User: A phenylalanine in a loop, beside a helix of charged and nonpolar residues, marks this site on tRNA 5-methylaminomethyl-2-thiouridine synthase from Bradyrhizobium. The binder is an antibody Fv.

Target: MHIYQFHIAGLRPFHDREGMELPDAETAWAEALRLVRDIEGSLQPGESWSLDVVEDGTTIFRISLATEDLRIRRGSGPATTMTRSKTL

Starting Fv: VH: EVQLVQSGAEVKKPGSSVKVSCKASGGSFGLYAISWVRQAPGQGLEWMGVIKPYLGIINYAQKFQGRVTITADESTSTAYMELSSLRSEDTAVYYCARFSLYSRHFESWGQGTLVTVSS VL: NFMLTQPHSVSESPGKTVTISCTRSSGSIGSNYVQWYQQRPGSAPTTVIYENSKRPSGVPDRFSGSIDSSSNSASLTISGLKTEDEADYYCQSGDSSIPSAVFGGGTKLTVL

Predicted starting complex, target first:
Amino acid sequence: MHIYQFHIAGLRPFHDREGMELPDAETAWAEALRLVRDIEGSLQPGESWSLDVVEDGTTIFRISLATEDLRIRRGSGPATTMTRSKTL
Amino acid sequence: EVQLVQSGAEVKKPGSSVKVSCKASGGSFGLYAISWVRQAPGQGLEWMGVIKPYLGIINYAQKFQGRVTITADESTSTAYMELSSLRSEDTAVYYCARFSLYSRHFESWGQGTLVTVSS
Amino acid sequence: NFMLTQPHSVSESPGKTVTISCTRSSGSIGSNYVQWYQQRPGSAPTTVIYENSKRPSGVPDRFSGSIDSSSNSASLTISGLKTEDEADYYCQSGDSSIPSAVFGGGTKLTVL
């Protein structure tokens, strides 16, 4: 039995103070996948986050999700097109 | 091992409110659902509602909608259930219970809090 | 919105087998996993069956669970009854990933 912490980084971070006791890393991986399934339903276009599984201070697994909103993806600034439309 | 420790027994008058606390330890508080379940004397288990603190999801049983408020404080690893407009039929033991995603059942239960509503 | 109906009480002798039923009023019993909880007087419930038929660690294999779609019910079967099995038993169902729960009315098991 080991203590595993599940930290989330991104726009809605979660710092797992206590962790949970699980028998092994395989069980911790299965739990991480279940947590990801709970969380991914709230993901918005352009958001990214990761879930870290930490055993004894060492990150042993990471699950990363990245999304892009390609409607707003431009290589150049919006200065020439955006400045004529709105004050922001 | 996740442990759930509840606040002590309360005696309340009809029309008042009660707020029961449930402090969790030994488990990743906030990532998992905490439900509230009550049991009137000699009666069965009755689910009242649930909170998933990290996701901000709260759901109440229809019978308690409008009278129950479930909250959580992640900094203290504590969930709360407040029941308002108390009646004598609200006399019960109130349990908090944590649902395990791994084994998909109410794996951990608090010790129960007796709330007695009498005039 | 559904109800789970259990017999109010069952009794059987030590060493025998008892089955406690849990019938779902609407929708299929197979739509959601069924759990079974044991509760002794003055104590919080403890799980004896989850996900229809699985046992938590420490629960003896004489406890078993099953689903019957034709009667739209779940069953808890306890073989080799012991006096320590005397308790109230509750079935529970509902979507465990979107937290909601329905409990059956409970069954008092007497071991005589």

How do they meet?

Reply: All structures and binding effects here are computed, not measured. Numbering runs sequentially along each chain, without an antibody scheme.

That phenylalanine, target F14, lies against heavy L31 and Y54. Heavy Y54 also touches target I8, R12 and I39, while heavy G27 and S28 hydrogen-bond to the backbone of target G19. Along the helix, heavy K52 forms a salt bridge with target D38, and heavy L101 and Y102 rest against target R34.

User: The first candidate combines heavy R104K in CDR-H3 with light I98P in CDR-L3. What happens?

Reply: Neither original residue keeps a steady contact with the target. The candidate ranks better and becomes the current lead. The new residues make no lasting contact either, but the pose shifts. Heavy E1 gains a backbone hydrogen bond with target E21, heavy K52 bonds to the backbone of target D38, and heavy R98 forms a salt bridge with target E31. Heavy Y32 lets go of target E31 and L35. The benefit seems indirect, and neither substitution can be credited alone.

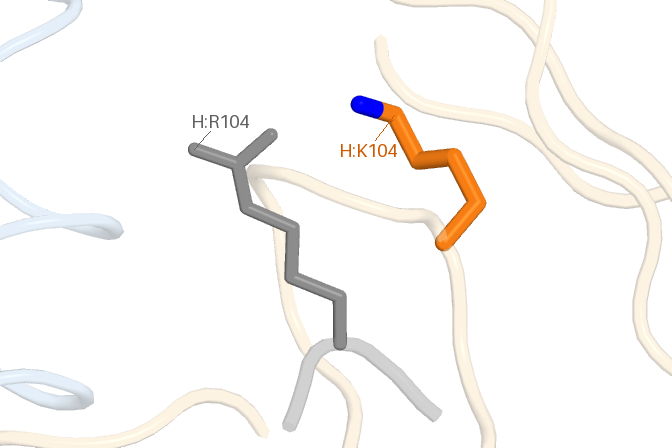
Heavy R104K, with the old binder overlaid on the new pose and no target residue near enough to draw; close-ups show old side chains gray, new ones orange and target residues blue. Only one of the repeated predictions is pictured each time, with dashes for its possible hydrogen bonds; the text counts only contacts that most of the models share.

User: What about heavy S100N, in CDR-H3?

Reply: The serine hydrogen-bonds to target D38. With asparagine, the modelled interface deteriorates sharply. The amide only grazes target R34 and D38, and the recently gained bonds of heavy E1 and K52 disappear. Asparagine can donate hydrogen bonds too, but its longer side chain probably cannot match the serine's geometry.

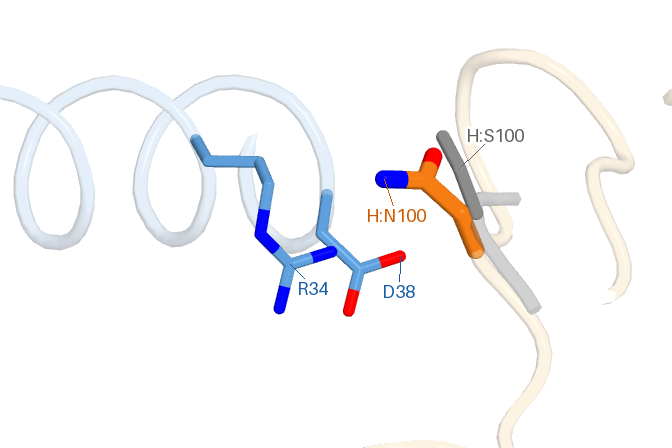
Heavy S100N with target R34 and D38.

User: And heavy G27R, in CDR-H1?

Reply: The glycine lightly brushes target E18, G19 and M20. This candidate is predicted to bind more weakly. Arginine lies against target M20 and forms a salt bridge with target E31, but heavy S28 loses its packing there against the methionine, and the same heavy E1 and K52 bonds go. The new charge pair apparently does not repay the disturbance around it.

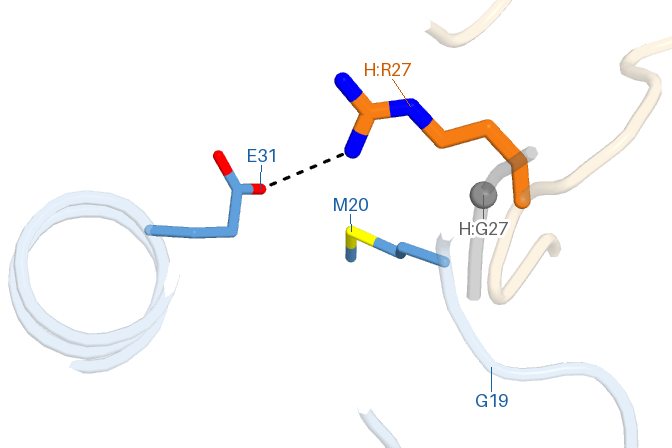
Heavy G27R with target G19, M20 and E31.

User: How does heavy Y32F fare in that loop?

Reply: In the current lead, the tyrosine rests on target M20. Removing its hydroxyl is predicted to impair binding. Phenylalanine holds no steady contact, and the bonds to the backbones of target E21 and D38 are lost. The polar tip may help position the loop, although it has no hydrogen bond to the target in the current lead.

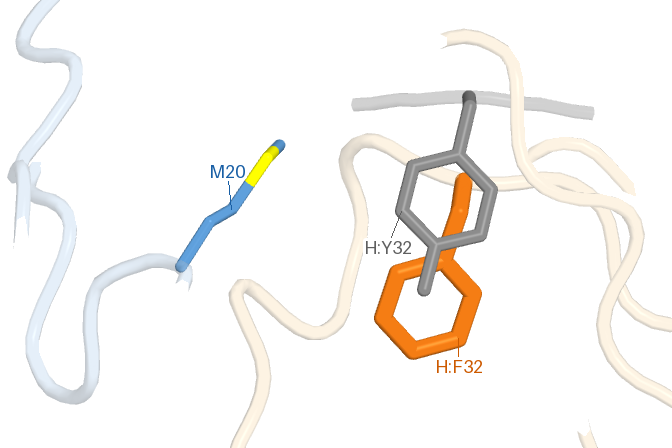
Heavy Y32F beside target M20.

User: What does heavy S100F do?

Reply: It replaces the serine that hydrogen-bonds to target D38. The modelled interface improves, making this the current lead. The ring settles against target R34, whose long chain and flat guanidinium group offer a good surface for an aromatic residue. That packing plausibly outweighs the lost hydrogen bond, whereas asparagine offered little in exchange.

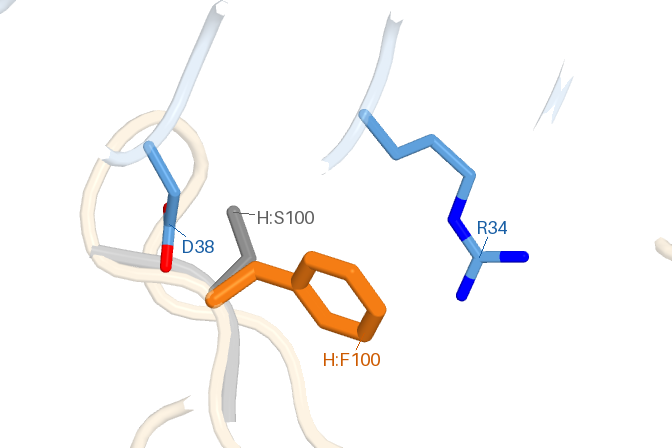
Heavy S100F with target R34 and D38.

User: On that background, what about heavy Y32R?

Reply: The tyrosine still leans on target M20. Predicted binding is about unchanged, so the current lead stays. Arginine finds no steady partner, which suggests that losing the methionine contact does not by itself explain the phenylalanine result. Polarity may matter more here, though the two substitutions are made on different backgrounds.

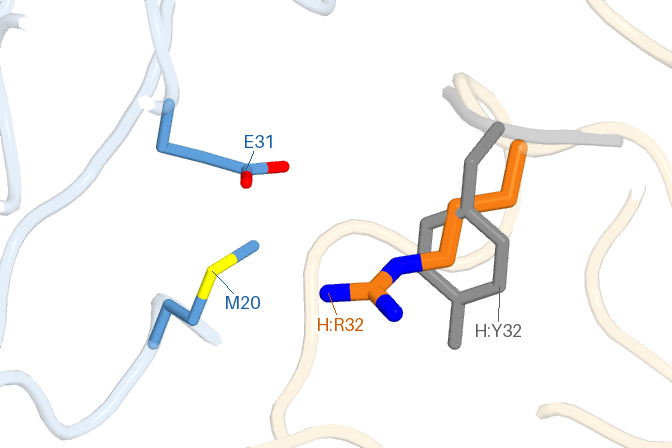
Heavy Y32R with target M20 and E31.

User: Suppose heavy F100W and heavy L101K come together.

Reply: Heavy F100 lies against target R34, while heavy L101 touches target D38 and bonds to it through its own backbone. The candidate is expected to be a weaker binder. In a shifted pose, tryptophan only skims target T87 and L88, lysine hardly reaches target R34, and the salt bridge between heavy R98 and target E31 breaks. The larger ring may fit poorly, or lysine may be unwelcome near arginine; the two effects cannot be separated.

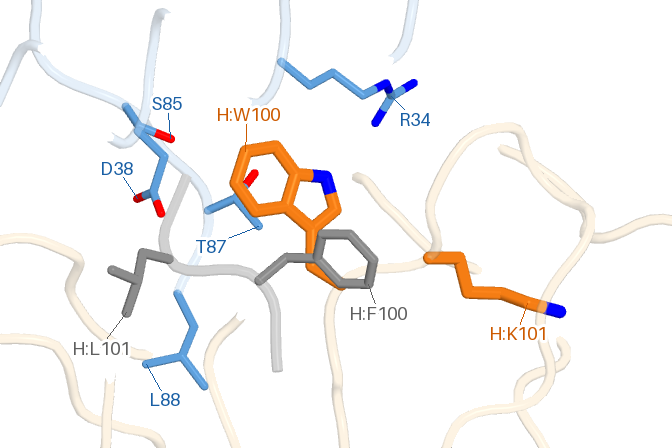
Heavy F100W and L101K with target R34, D38, S85, T87 and L88, the old binder overlaid on the new pose.

User: What happens with light S96N, in CDR-L3?

Reply: The serine has no lasting target contact. The candidate ranks about the same and is not carried forward. Asparagine also goes without a partner, so this position probably contributes little directly.

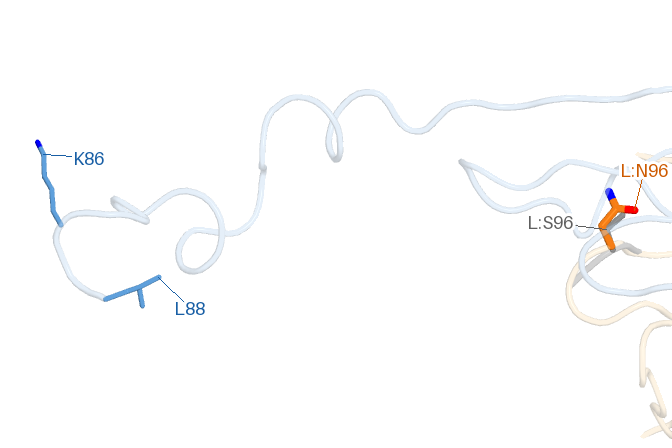
Light S96N with target K86 and L88.

User: And heavy Y102F, in CDR-H3?

Reply: The tyrosine sits against target R37 and D38, and its backbone hydrogen-bonds to that aspartate. The substitution is predicted to impair binding. Phenylalanine keeps target R37 but loses its hold on target D38. Since the lost bond comes from the backbone, the hydroxyl probably helps indirectly, by setting how the residue sits.

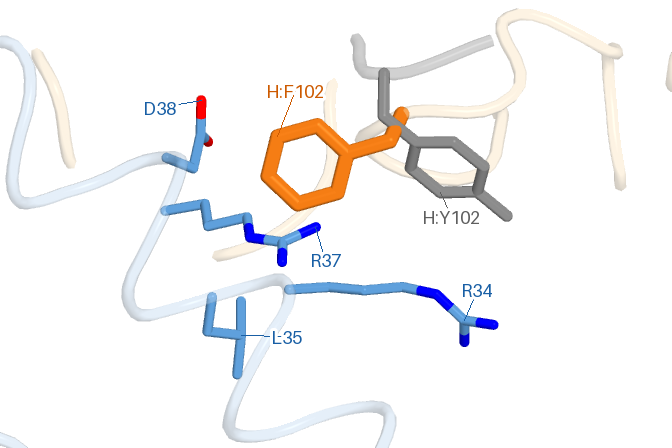
Heavy Y102F with target R34, L35, R37 and D38, the old binder overlaid on the new pose.

User: How about heavy G26P, in CDR-H1?

Reply: This glycine makes only glancing contact with target G19, M20 and E21. The candidate ranks far worse. Proline has no steady contact, and the pose moves, breaking the hydrogen bonds from heavy E1 to target E21 and from heavy S28 to target D16. Heavy L31 and L55 gain some packing, while heavy Y32 leaves target M20. Proline's ring likely forbids a backbone shape that glycine allows.

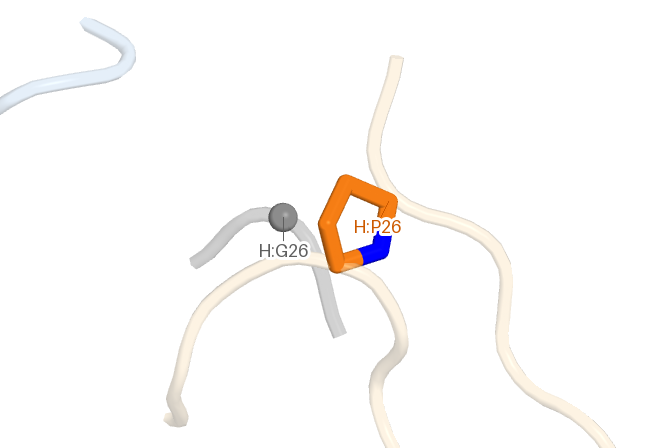
Heavy G26P, the old binder overlaid on the new pose, with no target residue close enough to show.

User: What does heavy E107Q do in CDR-H3?

Reply: The glutamate forms a salt bridge with target R34. With glutamine, the Fv is predicted to bind more weakly. The neutral amide finds no partner, the pose shifts, and heavy E1 loses target E21. The two side chains are similar in size, which points to the charge as the useful feature.

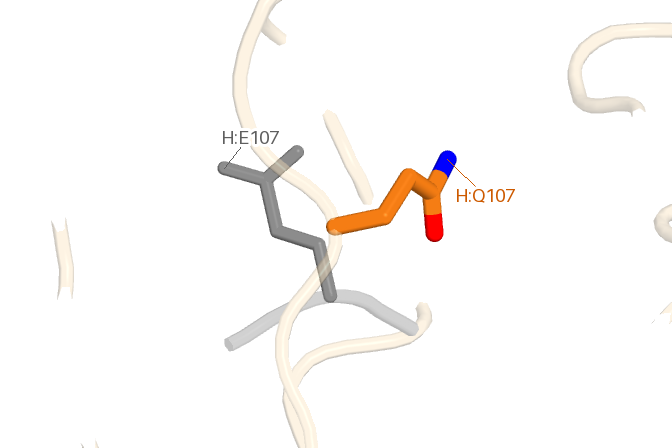
Heavy E107Q, the old binder overlaid on the new pose, with no target residue in drawing range.

User: And heavy R98D, at the base of that loop?

Reply: The arginine pairs with target E31 but also sits near the like charge of target R34. The modelled interface deteriorates. Aspartate engages neither residue, and the heavy E1 bond is lost again. It is probably too short to reach target R34, so any relief from repulsion fails to cover the lost salt bridge.

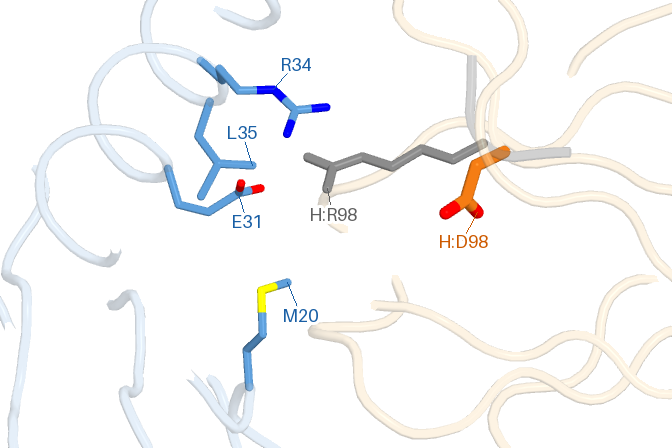
Heavy R98D with target M20, E31, R34 and L35.

User: What about heavy F99R in CDR-H3 together with light S97D in CDR-L3?

Reply: Heavy F99 just brushes target D38, and light S97 has no steady contact. This candidate is expected to be a much weaker binder. Neither new residue engages the target. Heavy L55 and L101 gain packing, but heavy R98 loses target E31 and heavy E1 loses target E21. The phenylalanine may support the shape of CDR-H3, although neither substitution can be blamed alone.

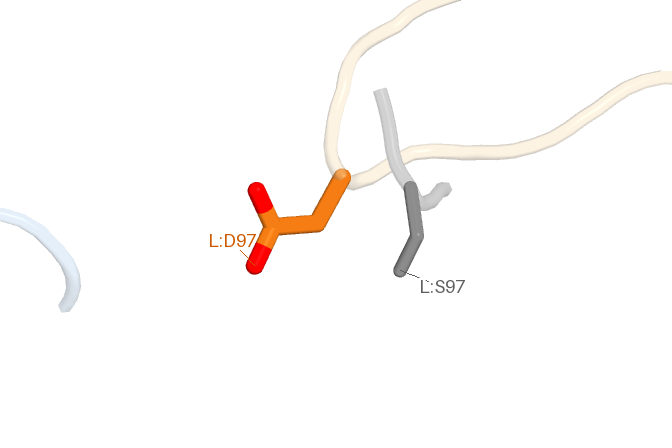
Light S97D, the old binder overlaid on the new pose, with no target residue near enough to appear.

User: How does heavy K52L fare, in CDR-H2?

Reply: The lysine forms a salt bridge with target D38 and hydrogen-bonds to its backbone. The candidate is predicted to bind more tightly and becomes the current lead. Leucine itself scarcely meets target D38. Elsewhere, heavy G27 gains a backbone bond with target G19 and heavy L31 reaches target I8, while heavy Y32 leaves target M20. Burying a lysine carries a cost in shed water, so leucine may be cheaper to accommodate and let CDR-H1 settle more favorably.

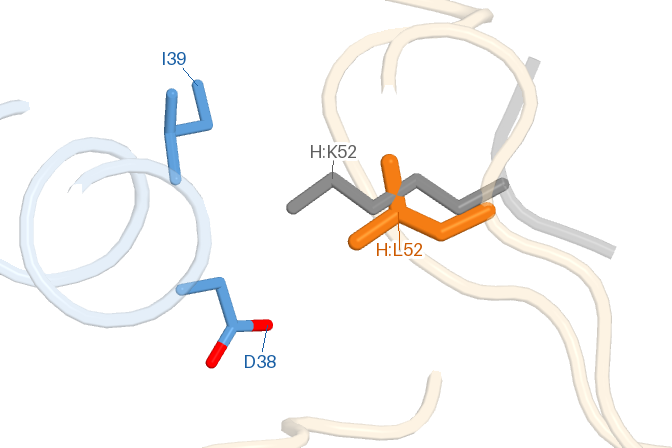
Heavy K52L with target D38 and I39.

User: From there, what does heavy A33S do in CDR-H1?

Reply: The alanine has no regular contact with the target. Predicted binding stays about level, and the current lead is kept. Serine grazes target D38, while the bond from heavy G27 to target G19 drops out. The added hydroxyl seems to bring no net benefit.

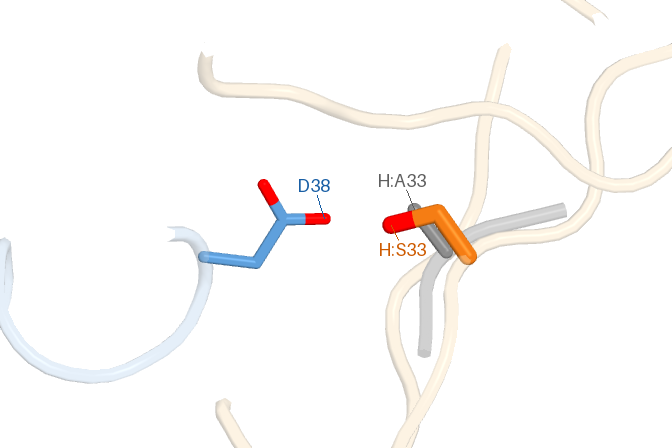
Heavy A33S beside target D38.

User: And heavy F29L in CDR-H1 combined with heavy Y102W?

Reply: Heavy F29 lightly touches target F14. Heavy Y102 lies against target R37 and D38, with a backbone bond to the latter. The pair ranks far worse. No reliable pose emerges, so contacts cannot explain the result. Leucine might undermine CDR-H1, or tryptophan might crowd the helix, but both ideas are conjecture.

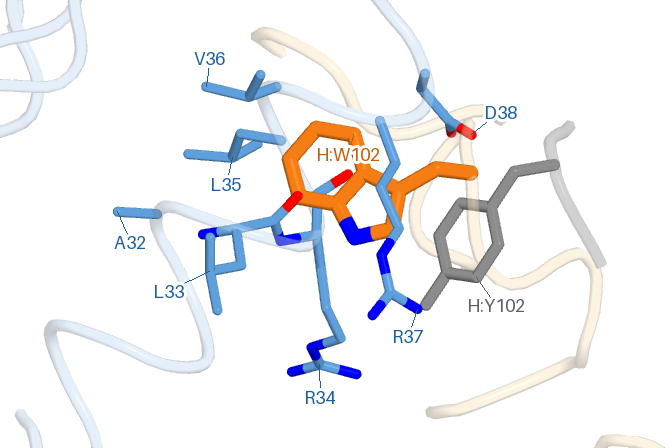
Heavy Y102W, the variant overlaid on the earlier design's pose, with target residues A32 through D38.

User: Which design is best overall?

Reply: It is the one carrying heavy K52L, heavy S100F, heavy R104K and light I98P. It ranks far better than the start, and its interface is predicted with confidence.

Best design: VH: EVQLVQSGAEVKKPGSSVKVSCKASGGSFGLYAISWVRQAPGQGLEWMGVILPYLGIINYAQKFQGRVTITADESTSTAYMELSSLRSEDTAVYYCARFFLYSKHFESWGQGTLVTVSS VL: NFMLTQPHSVSESPGKTVTISCTRSSGSIGSNYVQWYQQRPGSAPTTVIYENSKRPSGVPDRFSGSIDSSSNSASLTISGLKTEDEADYYCQSGDSSPPSAVFGGGTKLTVL

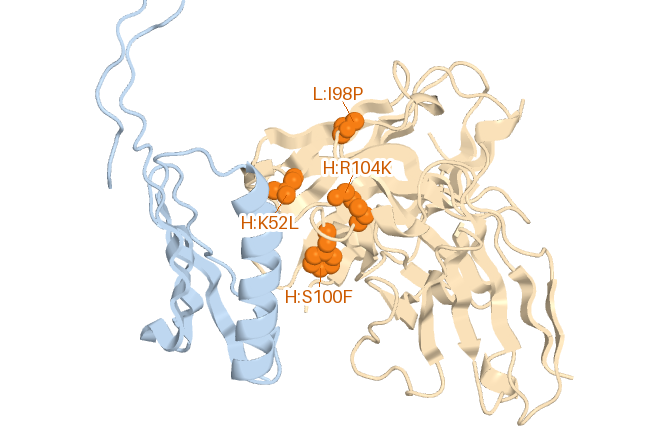
The whole final complex, with the target pale blue, the binder pale orange and side chains that differ from the start as orange spheres.

User: What does this target want from a binder?

Reply: The predictions favor nonpolar and aromatic cover for target I8, F14 and I39. Heavy L31 and Y54 supply it, with heavy L55 alongside, although none of these is varied here. Nearby, heavy E1 and G27 pair with the backbones of target E21 and G19, and heavy S28 bonds to target D16. Glycine is preferred to proline at heavy 26 and to arginine at heavy 27, while heavy 32 accepts tyrosine or arginine.

Along the helix, they favor phenylalanine at heavy 100 against target R34, tyrosine at heavy 102 against target R37 and D38, and backbone bonds from heavy L101 and Y102 to that aspartate. Opposite charges pair heavy R98 with target E31, heavy E107 with target R34, and the unvaried light E51 with target R37. Salt bridges do not always pay, however, since leucine outranks lysine at heavy 52.

The predictions argue against reversing the charge of heavy R98, neutralizing heavy E107, removing the hydroxyl of heavy Y32 or Y102, or placing asparagine at heavy 100. Tryptophan at heavy 100 or 102 and positive charge at heavy 99 or 101 also look risky, though they appear only in paired substitutions.